# Substitutions in a minibinder against initiation factor IF-3

The binder covered a surface of bacterial translation initiation factor IF-3 where nonpolar strand residues lay among charged loops and an adjoining helix. It was a helical minibinder of 90 residues.

Target sequence: MNKQERKPIGIRRSSPSTKNDETTRINDQIRVSEVRVIDGEGEQIGIIATDVALEMAKSSNLDLVEVSPKAKPPVCRLMDYGKFKYQQSKRSHVAKQNQKVVHLKEVKMKPKIEEHDFQFKLRNALRFLEDGDKVKVGVRFLGRQIAHKDLGVDLLEKFQEQIGEDGCIEQPICSEGRSMHMIIAPPKKKK

Starting binder: SLEDLRALQEVLFEIIDIIYRGMRKGEPLEDVAEELKEVARERLSPEVAEEVFDIIDDALEENDDYDGFAMMTLHRLDELVEEYEEEVAQ

This is the structural model for those sequences.
Amino acid sequence: MNKQERKPIGIRRSSPSTKNDETTRINDQIRVSEVRVIDGEGEQIGIIATDVALEMAKSSNLDLVEVSPKAKPPVCRLMDYGKFKYQQSKRSHVAKQNQKVVHLKEVKMKPKIEEHDFQFKLRNALRFLEDGDKVKVGVRFLGRQIAHKDLGVDLLEKFQEQIGEDGCIEQPICSEGRSMHMIIAPPKKKK
Amino acid sequence: SLEDLRALQEVLFEIIDIIYRGMRKGEPLEDVAEELKEVARERLSPEVAEEVFDIIDDALEENDDYDGFAMMTLHRLDELVEEYEEEVAQ
Repeated sequence: MNKQERKPIGIRRSSPSTKNDETTRINDQIRVSEVRVIDGEGEQIGIIATDVALEMAKSSNLDLVEVSPKAKPPVCRLMDYGKFKYQQSKRSHVAKQNQKVVHLKEVKMKPKIEEHDFQFKLRNALRFLEDGDKVKVGVRFLGRQIAHKDLGVDLLEKFQEQIGEDGCIEQPICSEGRSMHMIIAPPKKKK
Repeated sequence: SLEDLRALQEVLFEIIDIIYRGMRKGEPLEDVAEELKEVARERLSPEVAEEVFDIIDDALEENDDYDGFAMMTLHRLDELVEEYEEEVAQ
């Protein structure tokens, strides 16, 4: 059974950069025939053929980046995508550096979280606290659920009760628009 | 609803225009974000507008440059449109 090499024509999955199934399309990944183009300075070029937009990107030593696939036609921007990703990566490192002084992990829940998933989130929070990290425990309401903020409060209080002495409340429950959260710090520990 | 979906799709164009116009004029991201929220408040139902406000606020908190703000805002709005599309197509 000879088979051609494992020469997959494309990447099975792109980068696992997010929980989304898709990543931003750039250059040859953009398959539509027409795009609305915004140049590197923010000037709208207009709606042009994708091939023309690719030539513009190449001429300018930039990438054609699809910033709004759902627009009709899709909107693309000329930018140095490698530089953008590098800066985005540095921003994540800065957040980790700040969290290294005060590590802050997030655990997010929906108001109607199932018990199994609740216990999973709780275990993760306990691990973070054992590692010396702070935990931001949040409840995110889907738009129409915002009228049920009392459920979010109940959920966060249950979470706090089950954490018990394994953590201490640094920031009490606060509400921000369609979400609410609290911050739990590790318990006092010995040197 | 279909009406919410169509309104969201129309707002995308306006959001894109506002962001990149602000970039050309050098406007602070905070001012751009407020303008985006005003458009959402005027054009979308209160429920959909609240979801858009959260997207804008998150993007403003996590980014200090126009491209980061724009990419996050538009990406999250794209996900929201997909949710509405799936509900309507059901």

On binder helix 1, Tyr20 lay against the target's Ile38, Gly42 and Arg77. On helix 4, Met71 and Leu74 covered the target's Val67, while acidic binder residues paired with the target's Lys70, Arg77 and Arg91.

All structures and binding changes were computed, and none was checked by experiment. Each step was compared with the working design, meaning the best one so far.

## Step 1: E62M, N63D and E85Y

Binder Glu62 and Asn63 grazed the target's Arg91, and Glu85 formed a salt bridge with target Lys70. The variant underperformed in silico and was dropped.

The binder shifted, with Met62 and Asp63 only brushing the target and Tyr85 finding no stable partner. Losing the charge pair may have contributed.

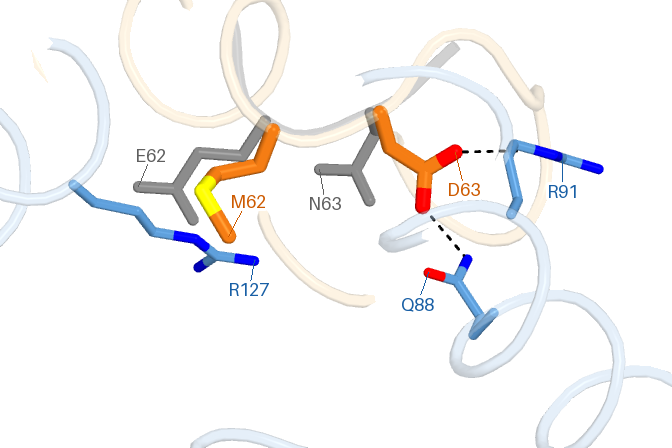
E62M and N63D near target Gln88, Arg91 and Arg127, with old side chains gray, new ones orange and target residues blue. Here and below, any dashes link polar atoms that lie close in one sampled model; a bond that most other predictions lack is treated as absent in the text.

## Step 2: F13D and H75L

Binder Phe13 rested on the target's Ala71 and Lys72, while His75 had no lasting contact. Predicted binding was essentially unchanged, so the starting design stayed.

Leu75 remained unengaged. In a shifted pose, Asp13 and Asp17 formed salt bridges with target Arg36, but binder Arg24 lost its hydrogen bond to the backbone of target Gly42. Gains and losses may have cancelled.

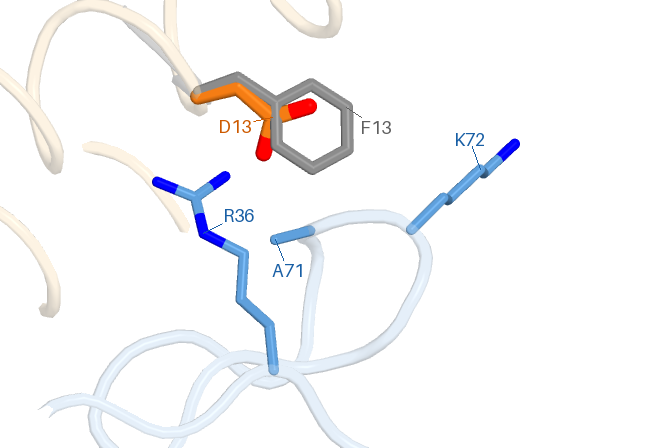
F13D beside target Arg36, Ala71 and Lys72.

## Step 3: Q9M, D17N and Y20F

Binder Gln9 had no stable partner, Asp17 hydrogen-bonded to target Gln44, and Tyr20 covered target Ile38, Gly42 and Arg77. The variant was predicted to bind better and became the working design.

The pose moved and Met9 reached target Lys72, while Asn17 and Phe20 kept their predecessors' contacts. Added packing, or removing a hydroxyl from a partly nonpolar site, could explain the gain, although no substitution was isolated.

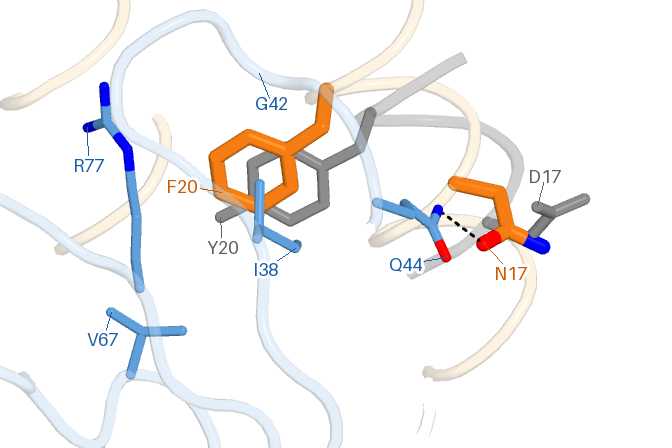
Y20F and D17N with target Ile38, Gly42, Gln44 and Arg77.

## Step 4: F20L and M72Q

Binder Phe20 sat against target Ile38, Gly42 and Arg77, and Met72 skimmed target Lys19. Predicted binding was sharply reduced, and both substitutions were discarded.

The binder could not be placed reliably, leaving no new contacts to inspect. Leucine is hydrophobic but lacks a broad, flat ring, which this patch may need.

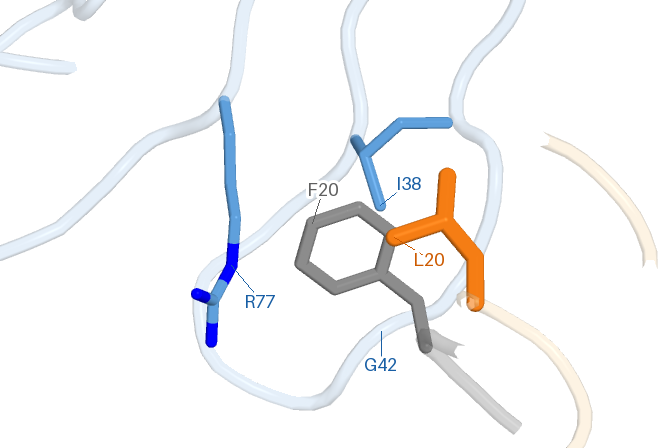
F20L with target Ile38, Gly42 and Arg77.

## Step 5: E62I and E85T

Binder Glu62 made no consistent contact, whereas Glu85 paired with target Lys70. The combination was predicted to be very harmful and was not kept.

In an altered pose, Ile62 met target Asn124 and Phe128, and Thr85 had no lasting partner. The new packing apparently did not compensate for the movement or the lost salt bridge.

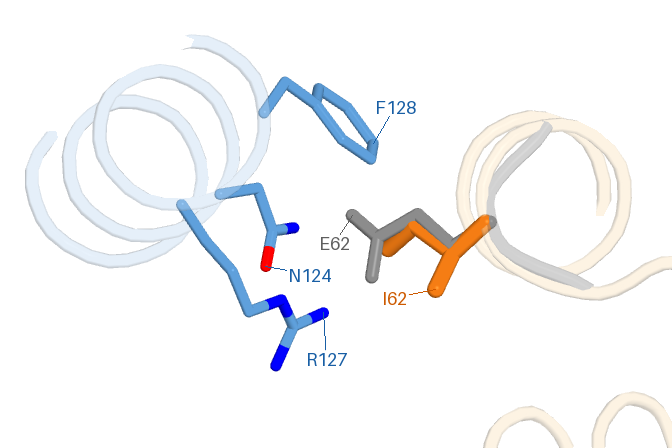
E62I near target Asn124, Arg127 and Phe128.

## Step 6: F13D and D78S

Binder Phe13 now leaned on target Arg36. Asp78 lay along target Ser68, Pro69 and Lys70, hydrogen-bonding to the serine and the lysine's backbone. This variant outperformed the working design in silico and replaced it.

The binder resettled with Ser78 against target Pro69 and Lys70. Asp13 only brushed target Arg36 and Ala71, while Asn17 gained a hydrogen bond to that arginine. Since F13D had brought no gain alongside H75L, the smaller serine may have mattered, but the surrounding sequence had also changed.

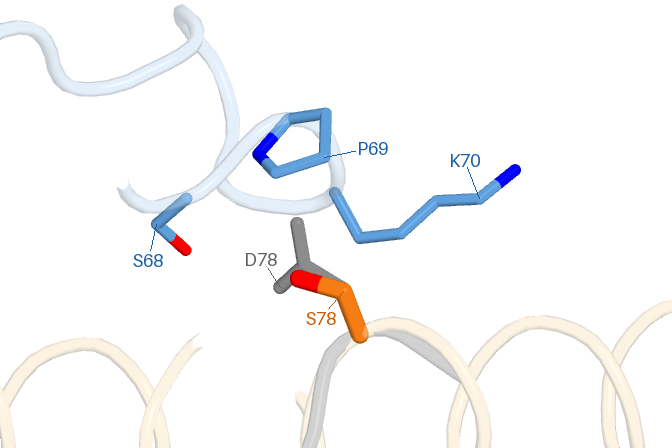
D78S beside target Ser68, Pro69 and Lys70.

## Step 7: F20Y and H75K

Binder Phe20 touched target Ile38, Gly42 and Arg77, and His75 now hydrogen-bonded to target Asp21. The pair was predicted to be harmless but offered no advantage, so it was left out.

Lys75 contacted target Asn20 and hydrogen-bonded to target Thr23. Tyr20 kept the target's Ile38 and Arg77 but lost Gly42, whose backbone bond to binder Arg24 also disappeared. These changes plausibly offset each other.

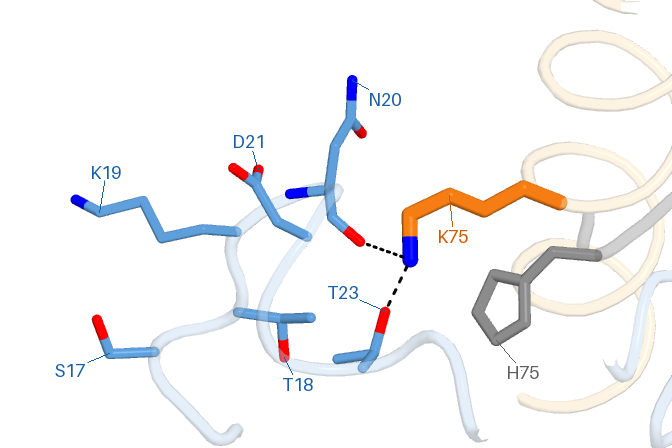
H75K near target Asn20, Asp21 and Thr23.

## Step 8: M71F and E82Q

Binder Met71 lay among target Thr24, Val65, Val67 and Phe84, and Glu82 rested against target Lys70. Predicted binding improved, and both substitutions entered the working design.

With the pose adjusted, Phe71 contacted target Asp21, Thr24, Tyr81 and Phe84. Gln82 hydrogen-bonded to target Lys70, and binder Met23 reached target Gly42. A phenyl ring probably suited the aromatic neighbours, though the new hydrogen bond could share the credit.

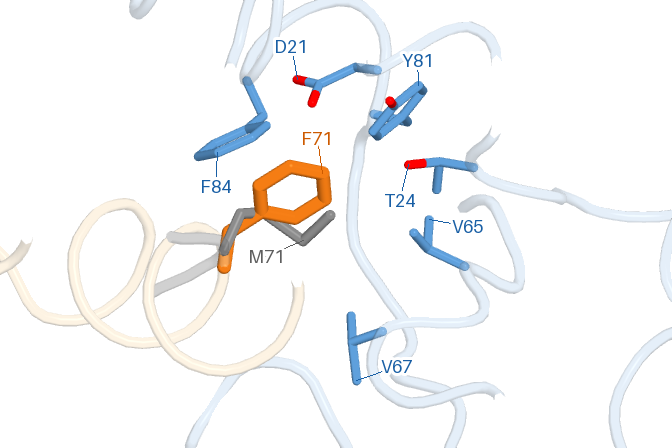
M71F among target Asp21, Thr24, Val65, Val67, Tyr81 and Phe84.

## Step 9: M72I and L74P

Binder Met72 lightly touched target Thr18, and Leu74 covered target Val67. The variant was predicted to bind far worse and was set aside.

Ile72 had no stable contact, and Pro74 met target Ser68 in a displaced pose. Proline lacks the backbone amide hydrogen that holds a helix together, so it likely distorted helix 4. A new backbone hydrogen bond between binder His75 and target Val67 was consistent with that reading.

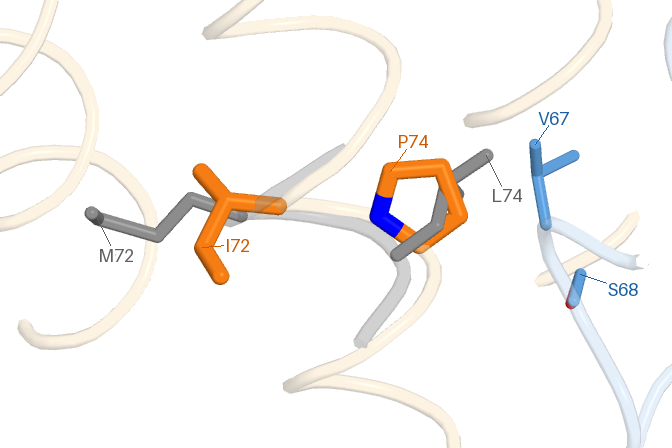
L74P and M72I with target Val67 and Ser68.

## Step 10: N17S and L74F

Binder Asn17 hydrogen-bonded to target Arg36 and Gln44, while Leu74 sat on target Val67. In silico, the pair underperformed by a wide margin and was rejected.

Ser17 scarcely reached target Gln44. Phe74 still touched target Val67, but the binder had moved. Serine was probably too short to preserve the hydrogen bonds, and the larger ring may have crowded the interface.

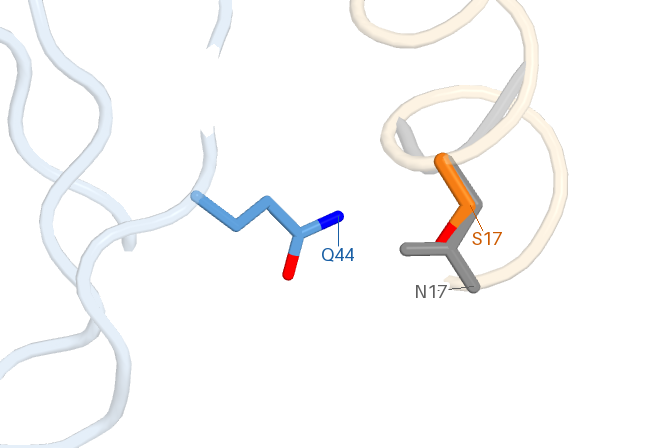
N17S with target Gln44.

## Step 11: F20Y, F71M and Q82E

Binder Phe20 occupied the patch around target Ile38, Phe71 adjoined target Tyr81 and Phe84, and Gln82 hydrogen-bonded to target Lys70. Restoring the starting residues reduced predicted binding, so the working design stood.

Met71 returned to target Val65 and Val67, giving up Asp21 and Tyr81 there, and binder Tyr20 and Met23 lost target Gly42. Glu82 gained a salt bridge to target Lys70, which seemingly counted for less than the lost packing.

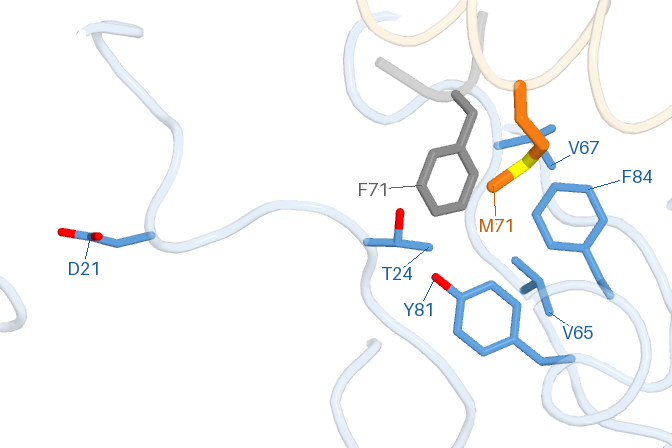
F71M among target Val65, Val67, Tyr81 and Phe84.

## Step 12: D58L and E85N

Binder Asp58 and Glu85 formed salt bridges with target Lys108 and Lys70, respectively. Replacing them was predicted to be harmful, and both acids were retained.

After a shift in pose, Leu58 only grazed target Arg127 and Phe128, and Asn85 had no steady partner. Binder Asn63 gained a hydrogen bond to target Gln88, but the lost charge pairs probably outweighed it.

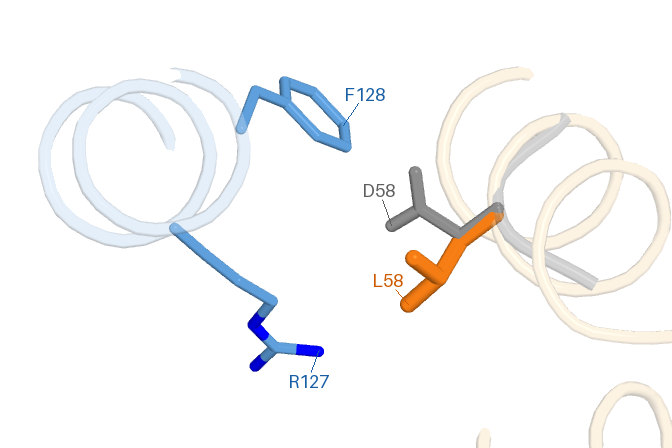
D58L near target Arg127 and Phe128.

## Step 13: M23P and H75K

Binder Met23 lay against target Glu41, Gly42 and Arg77, while His75 made glancing contacts around target Asp21. Predicted binding fell steeply, and neither substitution was kept.

No dependable pose emerged. Because H75K had been tolerated in step 7, the likelier cause was proline disturbing helix 1 and removing the methionine's packing.

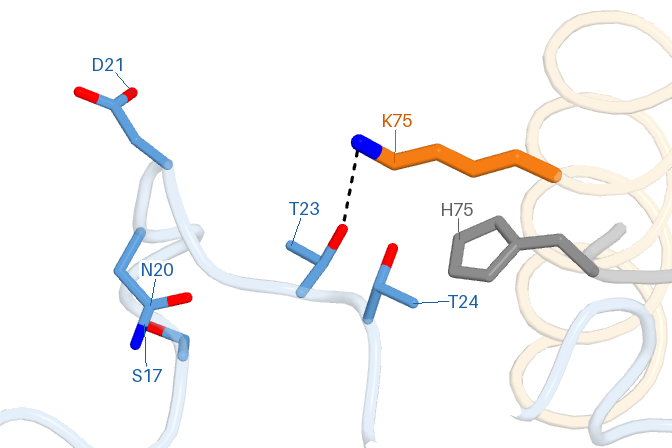
H75K with target Asn20, Asp21, Thr23 and Thr24.

## Step 14: L12N, F20E and R76Q

Binder Leu12 touched target Lys70 and Ala71, Phe20 covered target Ile38, Gly42 and Arg77, and Arg76 rested on target Pro16. The variant was predicted to bind much worse and was dropped.

Its placement was too uncertain to assign contacts. Putting a charge against target Ile38 was plausibly costly, though the other substitutions may also have removed useful packing.

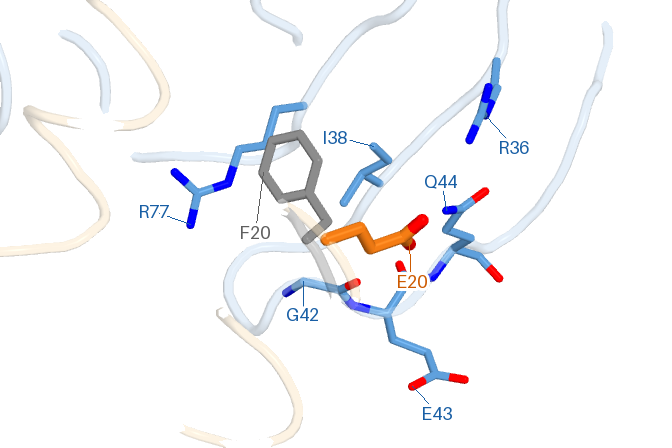
F20E, overlaid on the earlier pose, with target Arg36, Ile38, Gly42 and Arg77.

## Step 15: N17D and F20M

Binder Asn17 hydrogen-bonded to target Arg36 and Gln44, and Phe20 spanned target Ile38, Gly42 and Arg77. The variant greatly underperformed in silico, leaving the working design in place.

In a shifted pose, Asp17 formed a salt bridge with target Arg36 but lost the bond to Gln44. Met20 kept the target's Ile38 and Gly42 but not Arg77. As the starting design had accommodated Asp17, the missing ring seemed the likelier cause, although both could have contributed.

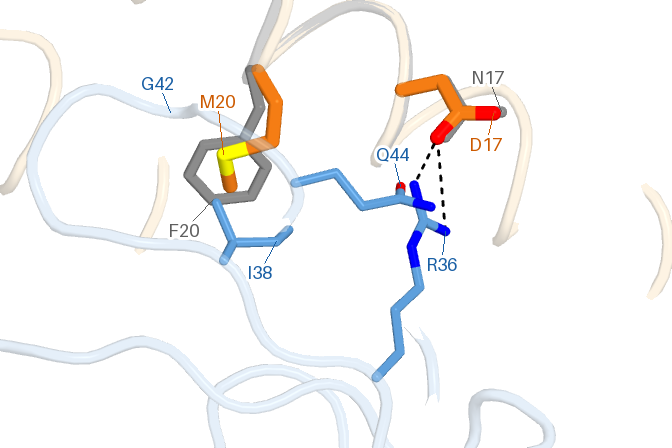
F20M and N17D with target Arg36, Ile38, Gly42 and Gln44.

## The final design and what the target favored

The best design came from step 8 and was predicted to bind far better than the start. It carried Q9M, F13D, D17N, Y20F, M71F, D78S and E82Q.

Final binder: SLEDLRALMEVLDEIINIIFRGMRKGEPLEDVAEELKEVARERLSPEVAEEVFDIIDDALEENDDYDGFAFMTLHRLSELVQEYEEEVAQ

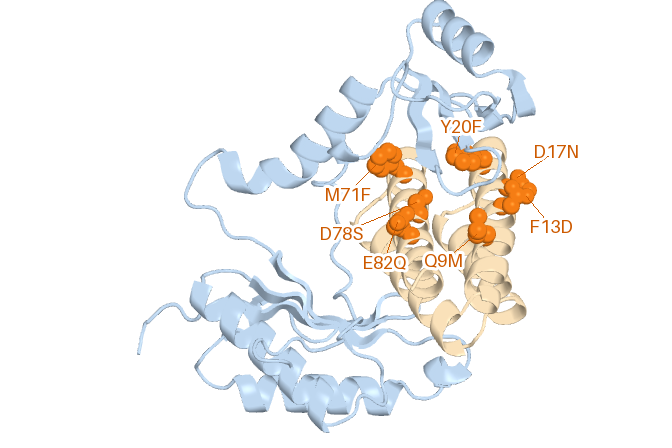
The final complex, with the target pale blue, the binder pale orange and side chains that differ from the start as orange spheres.

Substitutions always came in groups, so preferences at single positions remained inferences. The predictions favored aromatic rings at binder position 20, against target Ile38, Gly42 and Arg77, and at position 71, beside target Tyr81 and Phe84. Nonpolar binder residues Met9, Leu12, Met23 and Leu74 supplied the surrounding packing.

Among polar contacts, the favored design had neutral amides at positions 17 and 82 for hydrogen bonding and a small serine at 78. Its acids matched the target's basic residues, with binder Asp13, Asp58, Asp67 and Glu85 pairing with target Arg36, Lys108, Arg77 and Lys70, respectively.

The predictions argued against proline in the contacting helices, a nonaromatic side chain at position 20, shortening residue 17 while enlarging 74, and giving up the glutamate at 85.